# Minibinder design review: CCAAT-binding factor domain-containing protein

The target is a CCAAT-binding factor domain-containing protein from Bdelloidea.

Target sequence: MKEDKLIEYLFPSKKKRKSTSESLEDKQKYDARLLAFLSSNKLDATLYRRILLQMPTKIIPRMANPLLLADFLTSSYETQNNASKILALHGLYVLLTQYNLEYPFFFGKLYALLTVDLFSAKYKARFFYLLDIFLQSSHLPANLVASFAKRLARLALLIPQHDQCLIITFIYNLIVRHPTIRVMIDRQSTSSVKDDTYAPEERDPNKSNAIDSSLWEIESLTHHHHPDVATCALALMSLRKTNHEREIHPLLEIDYDEMFEHDCNRSNRSRKKKNKTKTTPTTDCPINYNTAISLFD

Starting binder: MEEMIERFKREVIELAEQAKNLEELKEKQKQAYDLGVDFSFDYEQELAKFLGSLYLSPEQMKEYYKVVNDLADFIDDLFEEFKKKFN

All structures here, like every gain, loss and neutral result, are computed rather than measured.

## The binder's loop and flanking helices

The Y55H variant is predicted to bind far less tightly than the starting binder, which remains the baseline. In the binder's loop, Y55 nestles among target A125, F128, Y129 and F170 and hydrogen-bonds to D132. Histidine probably lacks the reach and ring surface to do both jobs, though the variant yields no reliable bound structure to check this against.

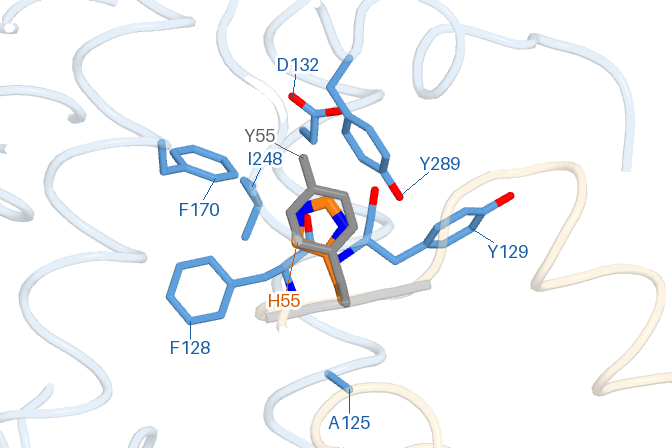
Y55H laid onto the baseline pose, with the old side chain gray, the new one orange and target residues, including F128, Y129, D132 and F170, blue. Throughout, dashed lines are the polar contacts of just the one model drawn; the description keeps to bonds found in a majority of the models.

Consider N69T, on binder helix 3: it hurts predicted binding badly. N69 rests against target K58, and threonine keeps that contact while adding a hydrogen bond to T57. However, the binder shifts, breaking the hydrogen bonds from its D34 to target T46 and from its Y65 to the backbone of target L53. These losses appear to outweigh the local gain.

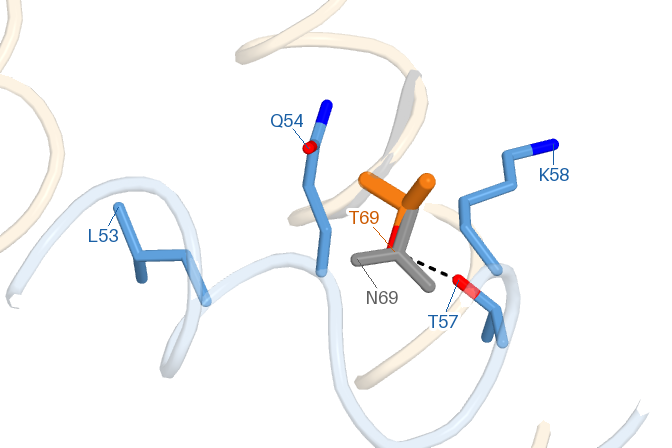
N69T beside target T57 and K58, with the old binder laid onto the new pose.

D34Y against the baseline: stronger in prediction, and carried forward. On binder helix 2, D34 hydrogen-bonds to target T46 and forms a salt bridge with R49, whereas tyrosine lies against both and hydrogen-bonds to R49. As the binder resettles, its Y33 and N69 gain hydrogen bonds to target R50 and Q54, respectively, and its D76 pairs with target R50. The benefit may come from this repositioning as well as the ring.

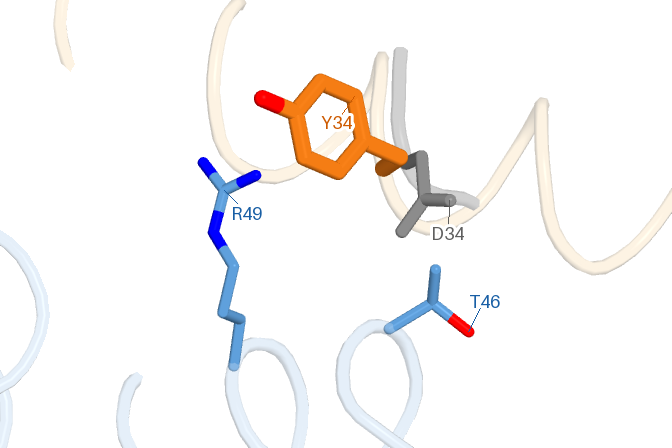
D34Y with target T46 and R49.

The Y65N variant is expected to bind far less tightly than the baseline. From binder helix 3, Y65 contacts target L53, T57, H90 and R126, hydrogen-bonding to R126 and the L53 backbone. Asparagine is polar but probably too short to span this site. No dependable pose emerges for the variant.

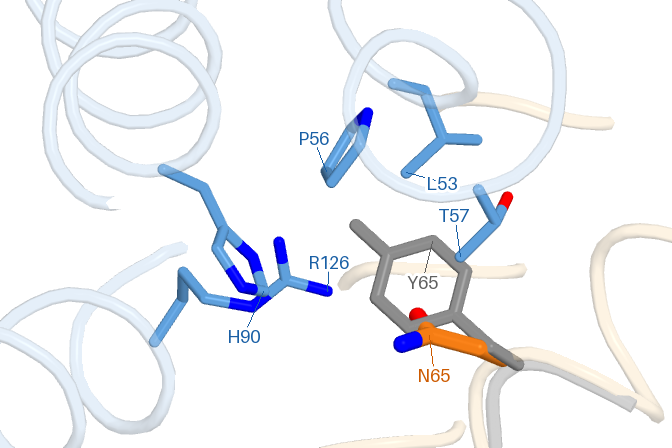
Y65N laid onto the baseline pose, among target L53, T57, H90 and R126.

Take A72Y: it helps predicted binding and joins D34Y in the baseline. The alanine on binder helix 3 only grazes target R50 and Q54, while tyrosine settles against both in a shifted pose. Long polar side chains have hydrocarbon stretches that a ring can cover, which plausibly explains the gain.

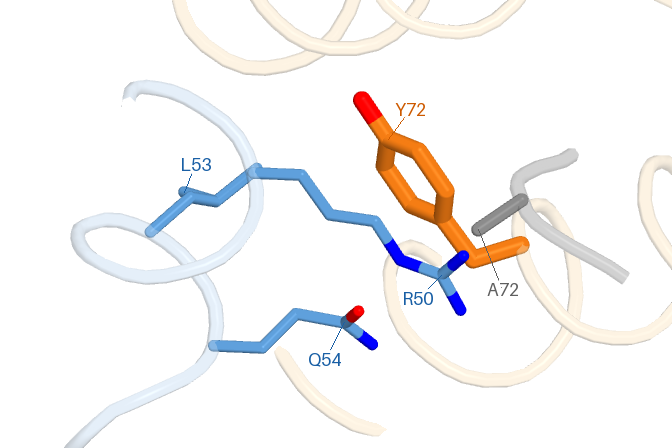
A72Y with target R50, L53 and Q54.

## Around the loop and along the interface edges

K49H versus the baseline: equivalent in prediction, and not kept. K49, on binder helix 2, has no lasting contact with the target, and histidine merely brushes target K124. There seems little for either side chain to engage.

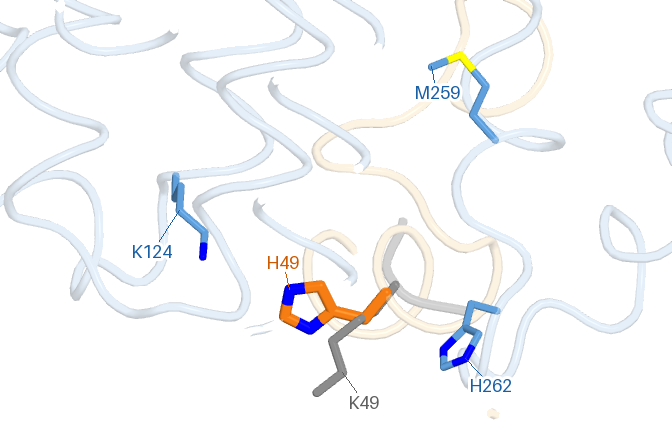
K49H with target K124, M259 and H262.

The S40L/D77W variant is predicted to bind far less tightly than the baseline. On binder helix 2, S40 sits against target L53, which the larger leucine hardly touches. On helix 3, D77 contacts target K15, but tryptophan finds no steady partner. The binder moves, losing its Y64 hydrogen bond to target R126 and its D73 salt bridge to target R17. Added bulk may disturb the fit, but neither change can be blamed individually.

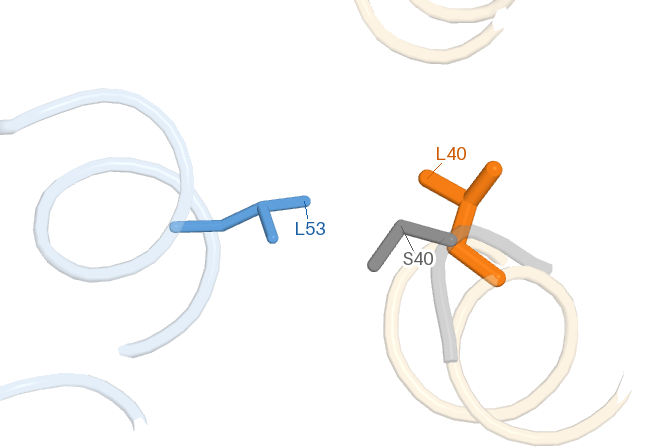
The S40L change of S40L/D77W, beside target L53.

Turn to P58V: it leaves predicted binding about the same and is set aside. Early in binder helix 3, proline and valine alike only skim target Y129, so exchanging these small nonpolar residues probably buries little new surface.

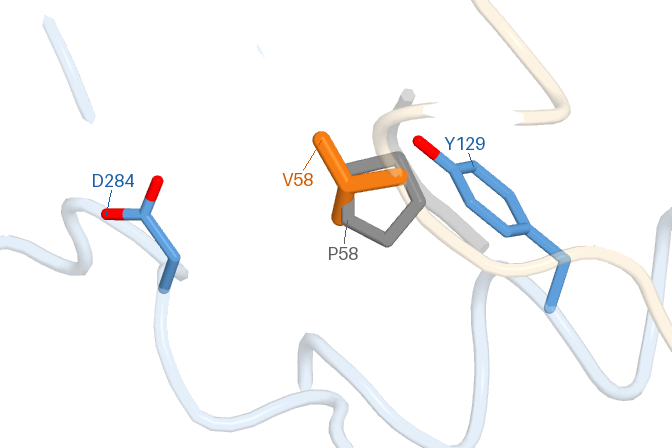
P58V with target Y129 and D284.

L54V against the baseline: computed as equivalent, so leucine stays. In the binder's loop, L54 touches target K124, F128 and L166, while the shorter valine retains only L166. New contacts from binder Y55 to target L166 and from binder P58 to target Y129 may compensate.

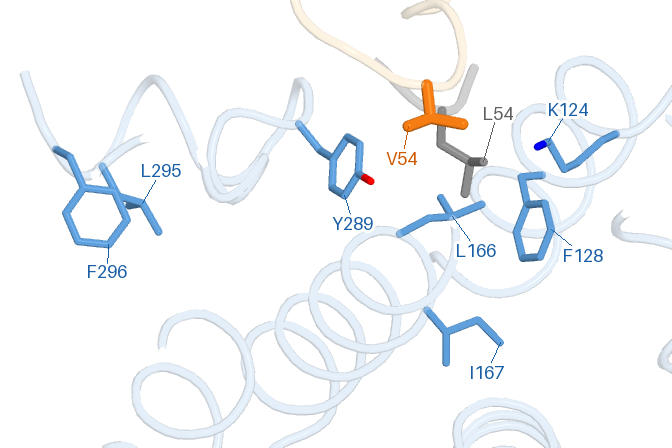
L54V near target K124, F128, L166 and I167.

The E46I/L54V variant is expected to bind about as tightly as the baseline and is not adopted. Valine makes the same trade in the loop as before. Position 46, on binder helix 2, makes no stable target contact as glutamate or isoleucine, which fits the lack of any added effect.

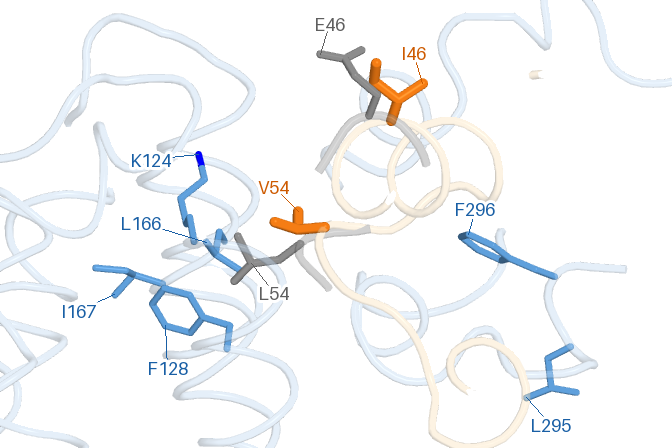
E46I/L54V with target residues including K124, F128 and L166.

## The helical face toward the target's N-terminal region

Consider D73E: it makes no real difference to predicted binding, and aspartate stays. Both acids reach target S13 from binder helix 3. With glutamate, the salt bridge to target R17 disappears, and a shift brings binder E80 near the like-charged target D4. Both look unfavorable, so the contacts do not explain the neutral result.

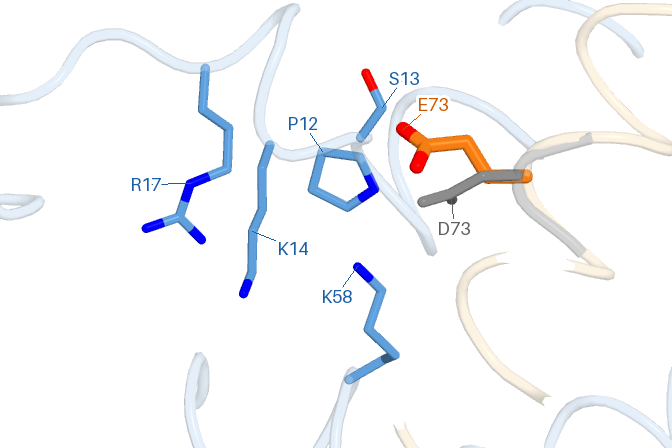
D73E near target S13, K14 and R17.

Y34Q versus the baseline: equivalent in prediction, with tyrosine retained. Glutamine preserves the hydrogen bond to target R49 but gives up the ring's packing. Binder Y65 gains a hydrogen bond to target H90, while binder D38 loses its salt bridge to target R49. This suggests that the earlier gain at position 34 depends less on aromaticity than on a neutral polar group with more reach than aspartate.

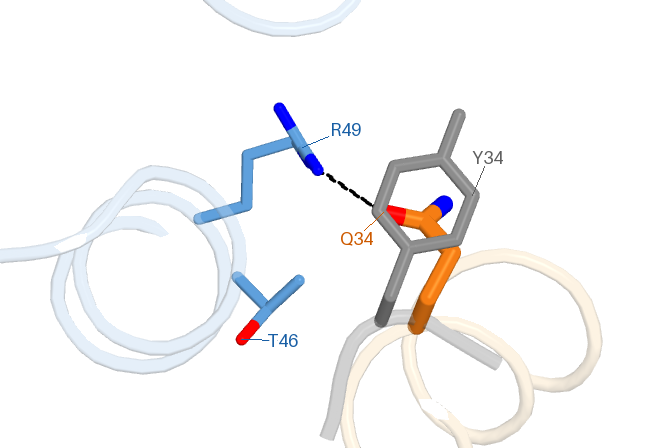
Y34Q with target T46 and R49.

The V37F/L51Y variant is predicted to bind more tightly than the baseline, and both helix 2 changes carry forward. Binder V37 contacts only target R49, whereas phenylalanine also reaches the nonpolar L53 and L87. Binder position 51 has no steady target contact before or after. The pose adjusts, with binder Q45 gaining a hydrogen bond to the target K122 backbone and binder Y65 losing some packing. Hydrophobic burial by F37 is a plausible cause, but no variant separates the two changes.

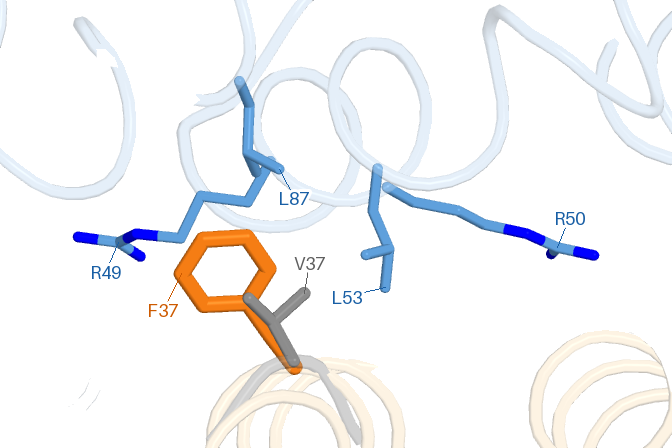
The V37F change of V37F/L51Y, among target R49, R50, L53 and L87.

Take Y72E: it hurts predicted binding, so tyrosine remains. Binder Y72 now covers target R50, L53 and Q54. Glutamate exchanges that coverage for a salt bridge to R50, and the shifted binder loses its Y33 hydrogen bond to target R50 and its D70 salt bridge to target K14. With both alanine and glutamate trailing tyrosine, broad packing seems more useful here than charge pairing.

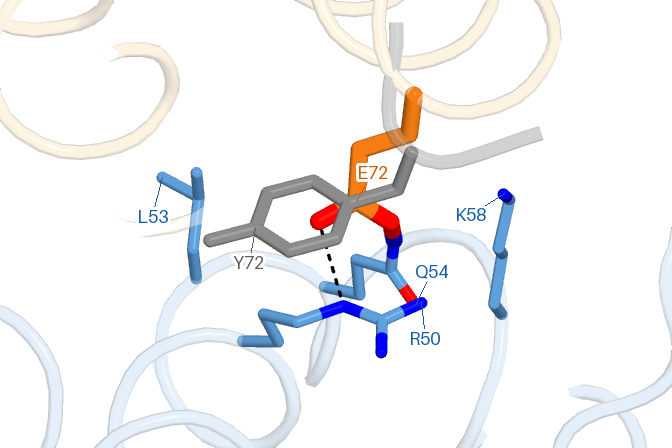
Y72E near target R50, L53 and Q54.

K66Q against the baseline: modelled as equivalent, and not kept. Neither side chain on binder helix 3 engages the target consistently. A shift costs binder D77 its hydrogen bond to target S13, apparently with little consequence.

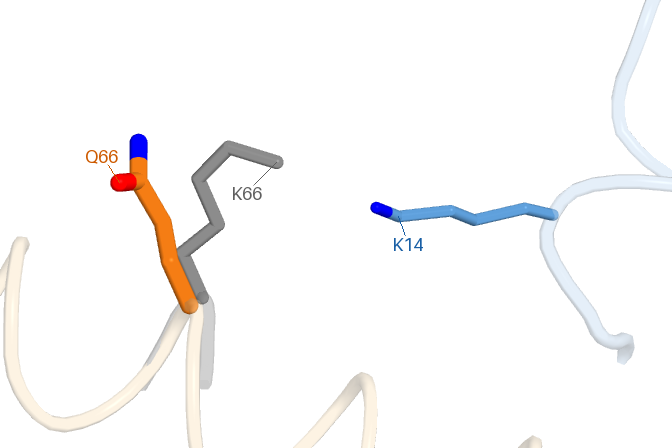
K66Q with target K14.

## The interface as a whole

The best design is D34Y/V37F/L51Y/A72Y, with a confidently modelled interface and far stronger predicted binding than the start.

Final binder: MEEMIERFKREVIELAEQAKNLEELKEKQKQAYYLGFDFSFDYEQELAKFYGSLYLSPEQMKEYYKVVNDLYDFIDDLFEEFKKKFN

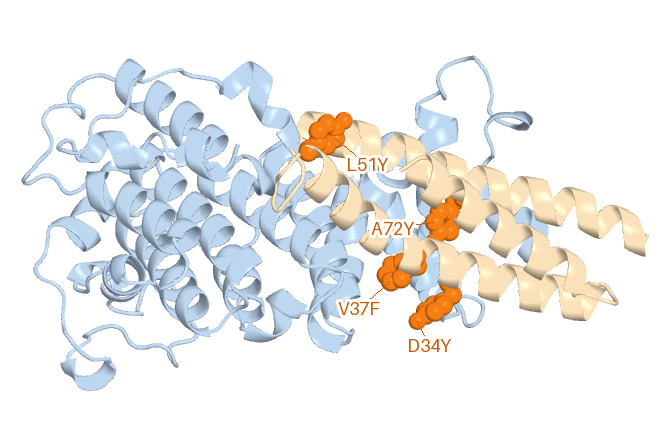
The final complex, with the target pale blue, the binder pale orange and side chains that differ from the start as orange spheres.

The predictions favor aromatic side chains around target L53 and in the F128, Y129 and F170 patch. Binder Y55 and Y65 appear central, each combining ring packing with hydrogen bonding. Y72 adds coverage, as does F37, though the latter is assessed only alongside Y51. Position 34 accepts tyrosine or glutamine, and 69 prefers asparagine to threonine. The modelled interface also includes binder F41 against target L87 and Y123, and salt bridges from binder D42 and E44 to target K122 and R126, although no variant tests these.

The changes tried at binder positions 46, 49, 54, 58, 66 and 73 make little computed difference. The predictions disfavor smaller polar replacements for Y55, Y65 or Y72, and the bulky S40L/D77W pair. They also favor preserving the wider contact network, since a new hydrogen bond or salt bridge can come with costlier losses elsewhere.